An exposed β-strand poses two chemical problems for a binder: its backbone needs hydrogen-bond partners in the proper register, and its side chains, a mixture of polar, charged and nonpolar groups, need compatible neighbors. The target here, a Zn-ribbon domain-containing OB-fold protein from Pseudomonadota, presents such a strand to a 64-residue minibinder. All structures and outcomes described are computed predictions, and none has been measured experimentally.

The target sequence is: MADGRAIQPPLKAYEDALNRGEIIYQECGDCEHVAFYPRLVCPECGSTNVEYKPSAGKGEIYTRTVIHSRNRDPYNVVLIDMDEGFRIMSTVEDAPNDDVQIGMRVELKTVYPVEEPNAKAGQLPKHVFRPECG

The starting binder is: GPIRVRVEAHRDAEGRIRIRMRIRQGDVEMIHDQRSKTASPDVPVELPTPLGVFRFILRVRDQQ

This is the structural model for those sequences.
Amino acid sequence: MADGRAIQPPLKAYEDALNRGEIIYQECGDCEHVAFYPRLVCPECGSTNVEYKPSAGKGEIYTRTVIHSRNRDPYNVVLIDMDEGFRIMSTVEDAPNDDVQIGMRVELKTVYPVEEPNAKAGQLPKHVFRPECG
Amino acid sequence: GPIRVRVEAHRDAEGRIRIRMRIRQGDVEMIHDQRSKTASPDVPVELPTPLGVFRFILRVRDQQ
């Protein structure tokens, strides 16, 4: 129910932002809690007074994992502490895996669209990060 | 095939605990690195990885 606030289903809002090349997050208007992934209520205080905001797309690597397989090139998975106060899982491009390290500054590089006809139900565009340019 | 896990933890020059976990299953090896905020030897630490959260009690030895 809308009572003076724009309310959109959380997954739809997140997907629409990704299709615009943006990552959104949630901020509670009552307790100021910042959360990733958008929800209808604040997970900290239970308020329905939540706002979706676009991230500036910048953060710092909290963890890194490199996956090695015999038949595939190694790739990385990172948890990023975003400057707005939420944490997101992504991957870092434009650097060798060995250079992707804890504490490294990163920025959103692009959001790759879901490619038809390989789309699965619920599949989302994929955000990727790169070393911060400056 | 069997899952093999190895965990190493060391203090860095700044006094912070760096943790490396190696998980091997078949032809796949995952090398996970993170920094611990605390180094209490009797408190479980959590390692969030693409496979899930691993928990263990960390003991860090001082320099000889």

In the starting model, the binder's third strand pairs with the target, backbone to backbone: binder E29 with target H68, binder I31 with target V66, and binder D33 with target R64. Between these rungs, binder M30 and H32 cover target T63, T65 and I67. Binder D27 and D33 form salt bridges with target R70 and R64, respectively, although binder R20 also brings a positive charge near R64. From the fourth strand and the following loop, binder P48 rests on target L79, and binder P50 on target T65 and V77. This design is the initial baseline, and a variant replaces the baseline only by scoring above it.

The substitution I31->V, in the third strand, scores about level with the baseline. Valine keeps the backbone pairing with target V66 but, being a carbon shorter, gives up isoleucine's contact with target H68. That contact appears to count for little here, and I31 stays.

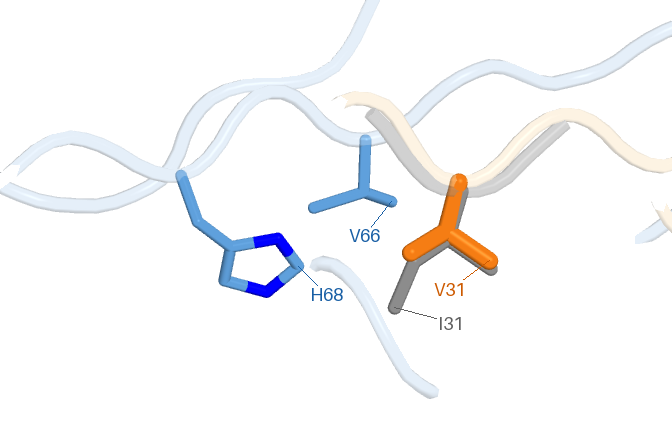
Binder I31->V is shown with the old side chain in gray, the new one in orange, and target V66 and H68 in blue. Throughout, dashed lines are the polar contacts of just the one model drawn; the text goes by what most predictions agree on, which may be fewer bonds.

On the same strand, E29->H leaves the predicted stability essentially unchanged. Both residues bond to target H68 through the backbone, an interaction that does not require the glutamate's charge. The baseline keeps E29.

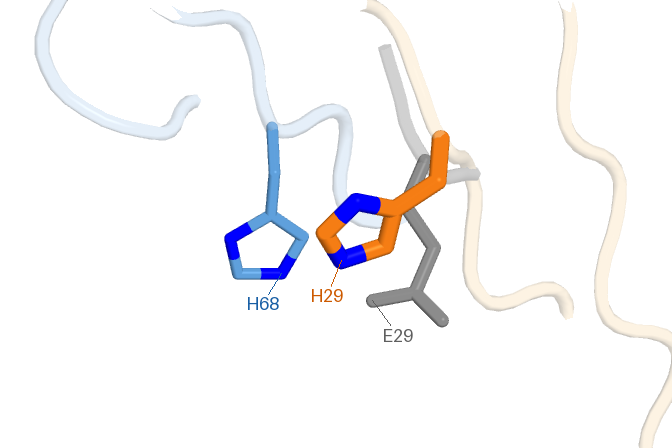
Binder E29->H is shown beside target H68.

Farther along that strand, R35->Y also scores much like the baseline. Tyrosine takes over arginine's packing against target I102, as either a ring or a long aliphatic stem can. Elsewhere, binder K37 gains a salt bridge to target D81 and binder P50 leaves target T65, among other shifts, but no net benefit emerges and R35 remains.

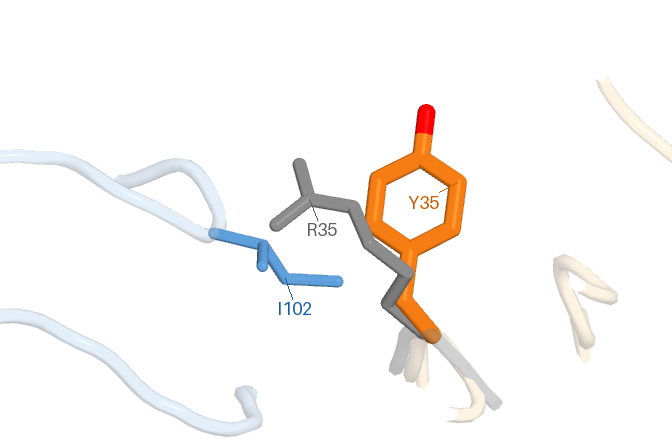
Binder R35->Y appears next to target I102.

The substitution L51->Q, in the loop after the fourth strand, is predicted to stabilize the complex. Neither leucine nor glutamine has a lasting contact with the target, and the differences appear elsewhere. Binder H32 gains a hydrogen bond to the backbone of target R64, while binder K37 settles against target Y62 and pairs with target D81. Packing is lost between binder D33 and target R64, and between binder P50 and target T65.

A polar residue may suit this loop better and alter how the binder sits. Several of the same shifts accompany R35->Y without benefit, however, so the contacts do not fully explain the gain. Q51 is carried forward in the new baseline.

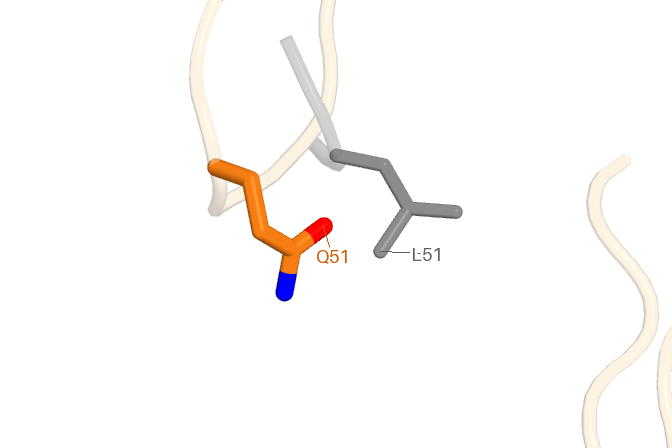
Binder L51->Q is shown with the old binder laid onto the new pose and no target residue near enough to draw.

Combining D27->E, in the loop before the third strand, with E29->R makes no appreciable difference against this baseline. Binder E27 lies against target R70 as the aspartate does and forms a salt bridge with it, while binder R29 adds side-chain packing to its backbone bond with target H68. Exposed ion pairs compete with water, which may limit their value. Neither substitution is kept.

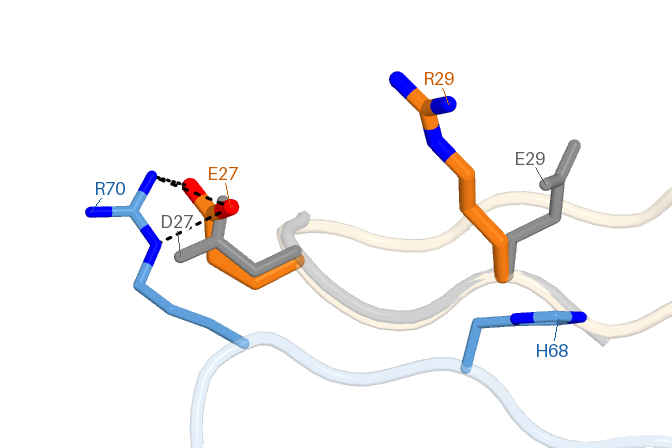
Binder D27->E and E29->R are shown with target H68 and R70.

In the middle of the third strand, H32->F scores on a par with the baseline. Histidine touches target T63 and T65 and hydrogen-bonds to T65 and the R64 backbone. Phenylalanine, lacking ring nitrogens, retains only the T63 contact. New packing of binder D33 on target I102 and binder Q34 on target Y62 may offset the losses. The substitution is not adopted from this variant.

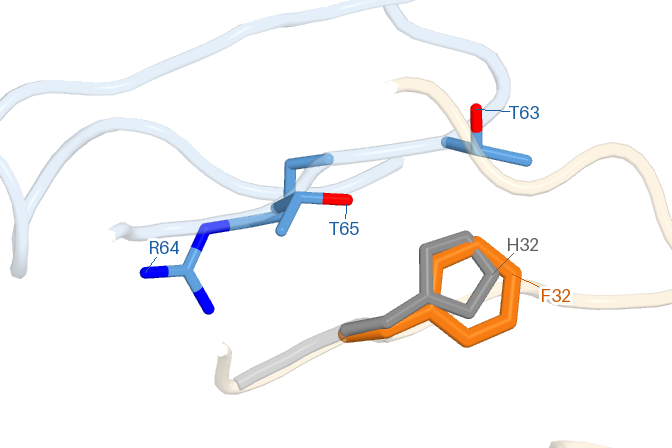
Binder H32->F is shown among target T63, R64 and T65.

Replacing two prolines, P48->I in the fourth strand and P50->M in the adjoining loop, is predicted to be roughly neutral. In the current baseline, binder P48 covers a nonpolar patch of target V77, V78, L79 and M89. Isoleucine covers the same patch, though without the backbone hydrogen bond to target T65. Binder M50 keeps the contact with target Y75 and loses the one with I67. The surface seems to accept other nonpolar shapes without rewarding them, and both prolines stay.

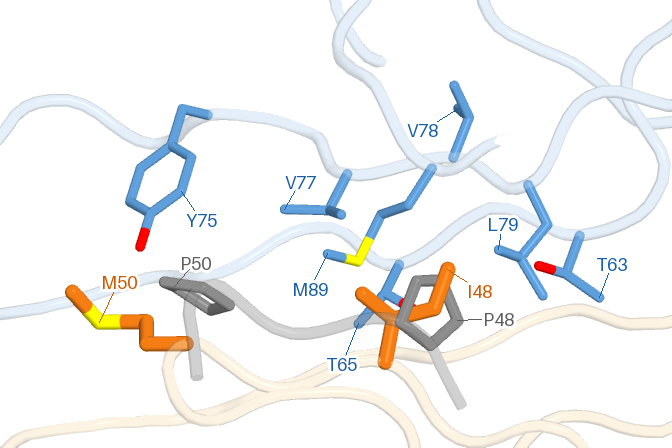
Binder P48->I and P50->M are shown with target T63, T65, Y75, V77, V78, L79 and M89.

The variant carrying D33->E in the third strand and L47->T in the fourth is predicted to destabilize the complex. Glutamate preserves the backbone pairing and salt bridge with target R64 and even adds packing there. Threonine loses leucine's glancing contact with target T65. These small changes do not account for the decline. A more flexible acid or the loss of hydrophobic bulk from the binder's sheet could be responsible, but the two cannot be separated, and both substitutions are dropped.

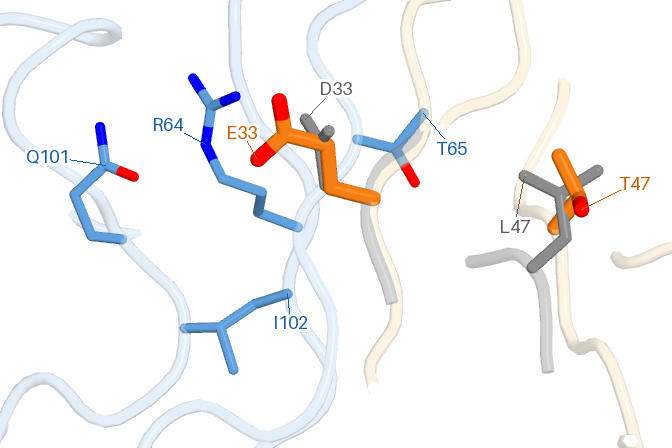
Binder D33->E and L47->T are shown with target R64, T65, Q101 and I102.

A charge reversal in the first strand, E8->R, scores about the same as the baseline. Neither side chain engages the target consistently, which fits the lack of response, and E8 is retained.

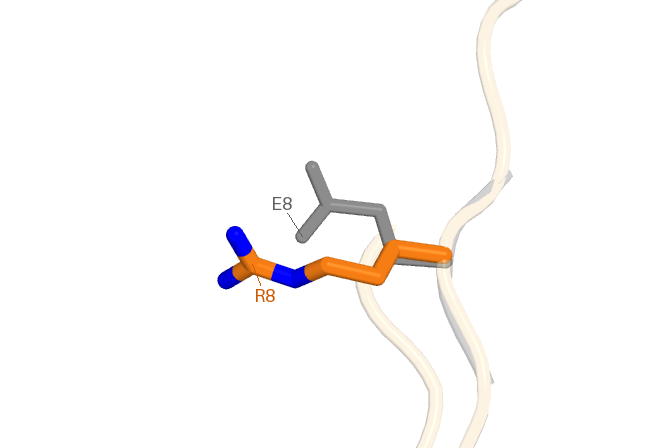
Binder E8->R is shown with no target residue close enough to include.

With I31->L, the predicted stability again holds steady. Leucine maintains both the backbone bond to target V66 and the contact with target H68. Nearby, binder D33 trades its salt bridge with target R64 for packing. Moving the side chain's branch point seems unimportant, and the baseline stands.

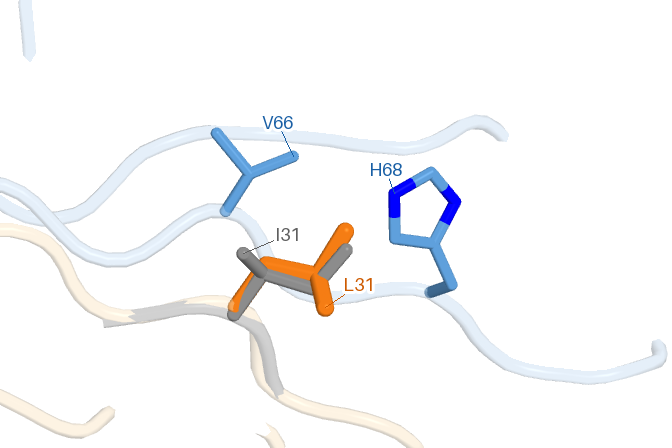
Binder I31->L appears with target V66 and H68.

The fourth-strand substitution T49->Y scores neither clearly above nor clearly below the baseline. Threonine only grazes target V77 and M89, and the much larger tyrosine does no more, so the added surface apparently goes unused. T49 stays.

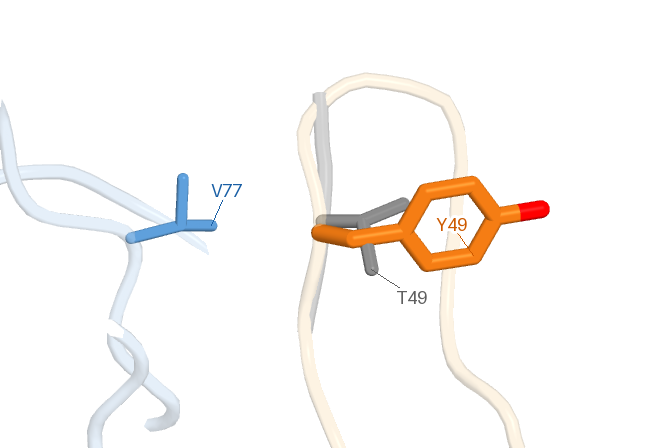
Binder T49->Y is shown near target V77.

Together, I31->F and the fourth-strand substitution E46->M leave the score about where it is. Phenylalanine reproduces isoleucine's contacts with target V66 and H68. Methionine cannot form glutamate's salt bridge to target R87, but it still lies against target Y62 and L79 and keeps the backbone bond to target T63. The charge at binder position 46 thus looks dispensable in this pairing. Neither change is carried forward.

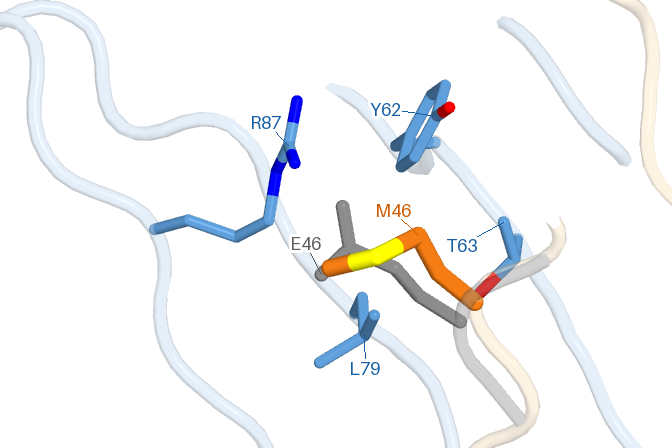
Binder E46->M is shown with target Y62, T63, L79 and R87.

Taken alone, D27->E is predicted to have little effect. Both acids rest against target R70, and the salt bridge seen when E29->R accompanies this substitution does not recur, suggesting a marginal ion pair. D27 remains.

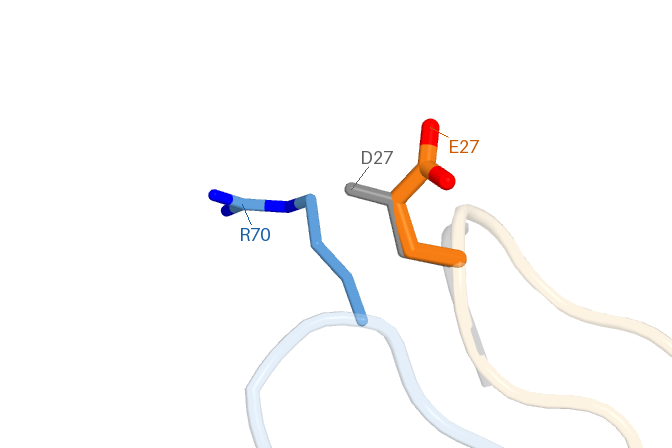
Binder D27->E is shown beside target R70.

Early in the third strand, V28->Q roughly matches the baseline. Valine brushes target I67, H68 and S69, whereas the longer glutamine makes a definite contact with I67. A polar amide may gain little from that nonpolar neighbor, and valine is kept.

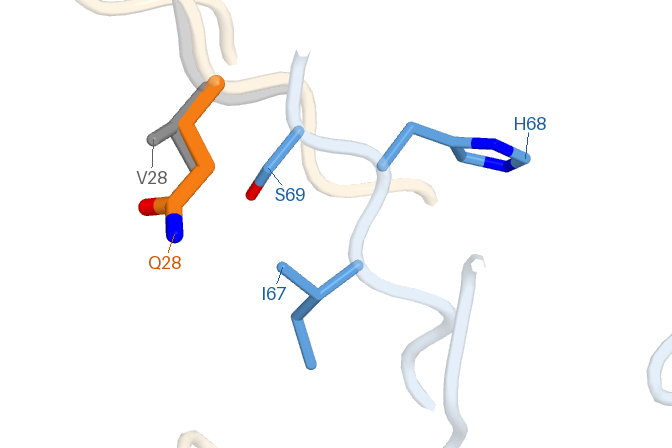
Binder V28->Q appears alongside target I67, H68 and S69.

The substitution T49->I produces no clear change in predicted stability. Isoleucine keeps threonine's branched shape without its hydroxyl, yet still only skims target V77 and M89. As with tyrosine, the position seems too peripheral to exploit the patch, and the baseline is unaltered.

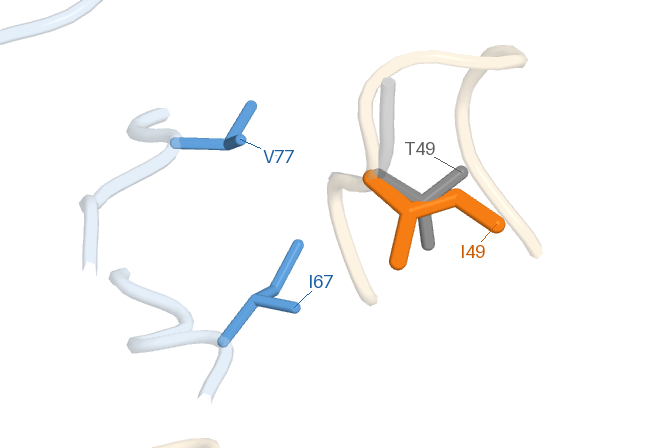
Binder T49->I is shown with target I67 and V77.

The neighboring substitutions H32->F and D33->H score above the baseline. Binder F32 again touches only target T63. Binder H33 preserves the backbone pairing with target R64 and, in place of the salt bridge, packs against target R64 and I102 and hydrogen-bonds to target Q101. Around it, the backbone of binder I31 gains a bond to target R64, binder P48 reaches target T63 and R64, and binder R20 no longer sits near the like charge of target R64.

Because H32->F alone is neutral on the same baseline, the gain appears to require H33, whose imidazole offers both a flat face for packing and nitrogens for hydrogen bonding. Whether H33 needs F32 beside it is untested. Both substitutions join Q51 in the new baseline.

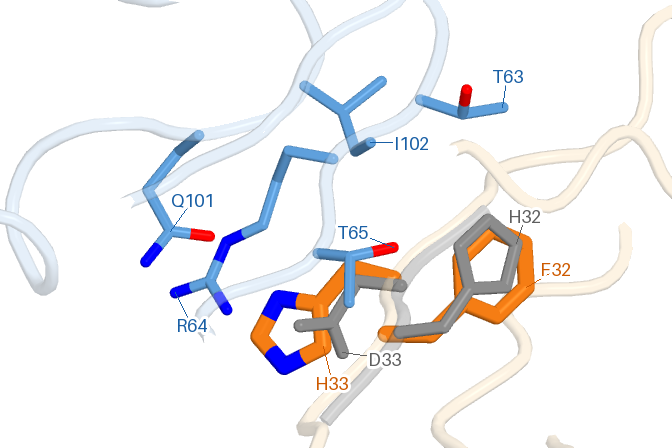
Binder H32->F and D33->H are shown with target T63, R64, T65, Q101 and I102.

Enlarging the ring with H33->W is predicted to destabilize the complex. Tryptophan retains the backbone pairing with target R64 and the contact with target I102, but loses the packing on R64 and the hydrogen bond to target Q101. Binder I31 and P48 also lose their links to target R64. Aromatic surface alone seems insufficient, and histidine's size and nitrogen placement probably fit better. H33 is retained.

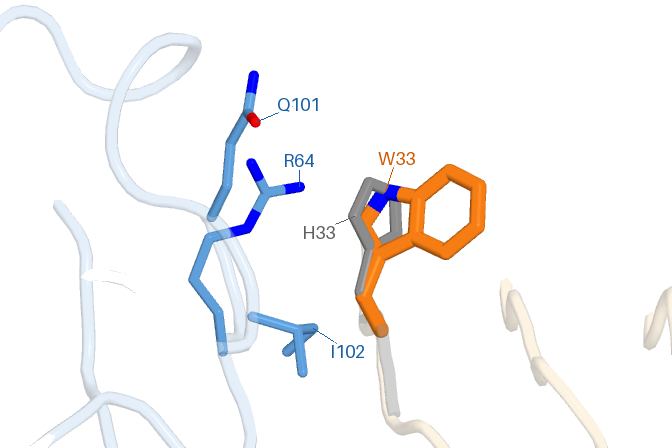
Binder H33->W is shown among target R64, Q101 and I102.

The substitution V28->I scores level with the baseline. Despite its extra carbon, isoleucine makes the same faint contacts with target I67, H68 and S69, so V28 stays.

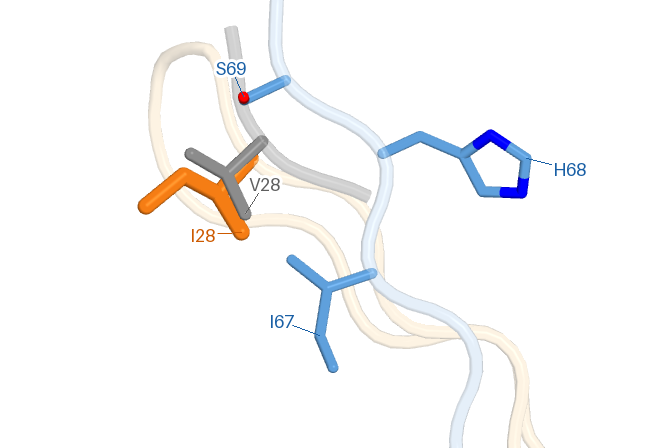
Binder V28->I is shown next to target I67, H68 and S69.

Pairing E29->R with F32->L gives a variant that scores below the baseline. Arginine keeps the backbone bond to target H68 and adds packing there, while binder I31 loses its own contact with that histidine. Leucine touches target T63 as phenylalanine does. Binder Q34 gains contacts with target Y62 and T63, but binder E46 loses its packing on the former and its backbone bond to the latter. Since E29->R is tolerated in an earlier pair, suspicion falls on the loss of the ring at position 32, although that baseline differs and neither substitution is isolated. Both are discarded.

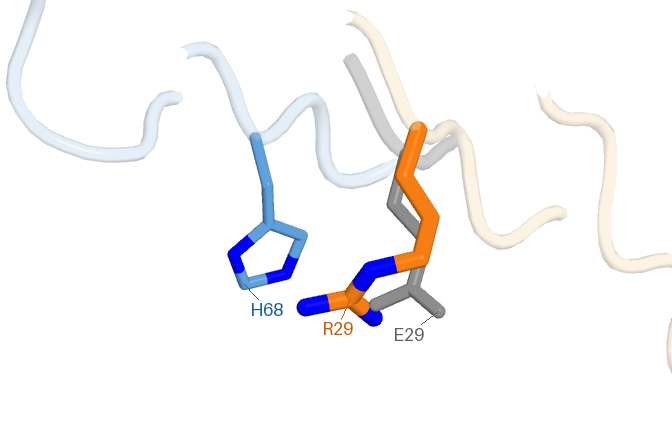
Binder E29->R is shown beside target H68.

The best design carries L51->Q, H32->F and D33->H. It scores far above the starting binder, and its interface is predicted with confidence.

Its sequence is: GPIRVRVEAHRDAEGRIRIRMRIRQGDVEMIFHQRSKTASPDVPVELPTPQGVFRFILRVRDQQ

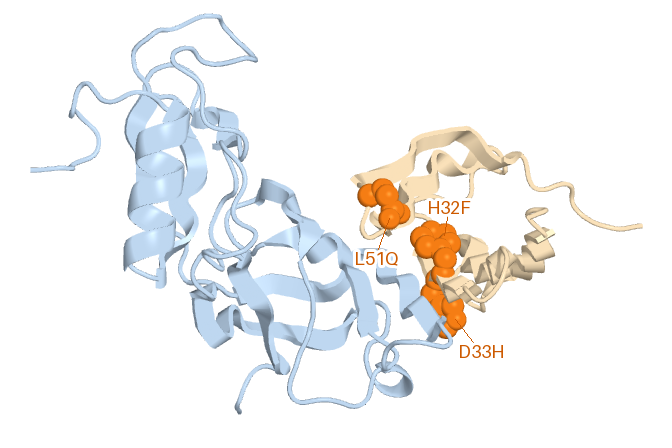
The whole final complex is shown with the target in pale blue, the binder in pale orange, and the side chains that differ from the start as orange spheres.

The predictions favor a binder that pairs a strand with target R64, V66 and H68 through the backbone of its positions 33, 31 and 29. Positions 29 and 31 tolerate several side chains, whereas position 33 is selective. There the preference is for a compact, polar ring, histidine, able to lie against target R64 and I102 while bonding to Q101. Beside it, the best design has an aromatic residue at 32 over target T63, and methionine at 30 over target T65 and I67.

A second row of contacts places nonpolar residues at binder positions 48 and 50 across the target surface formed by I67, Y75, V77, V78, L79 and M89, with a long side chain at 46 against target Y62 and L79. Glutamine is favored over leucine at binder position 51, although it has no steady contact with the target. Binder D27, K37 and E46 complement target R70, D81 and R87, but individual salt bridges appear negotiable, and extra bulk at binder positions 28 or 49 brings no predicted benefit. The predictions argue against tryptophan at 33, and against the combinations of D33->E with L47->T and of E29->R with F32->L.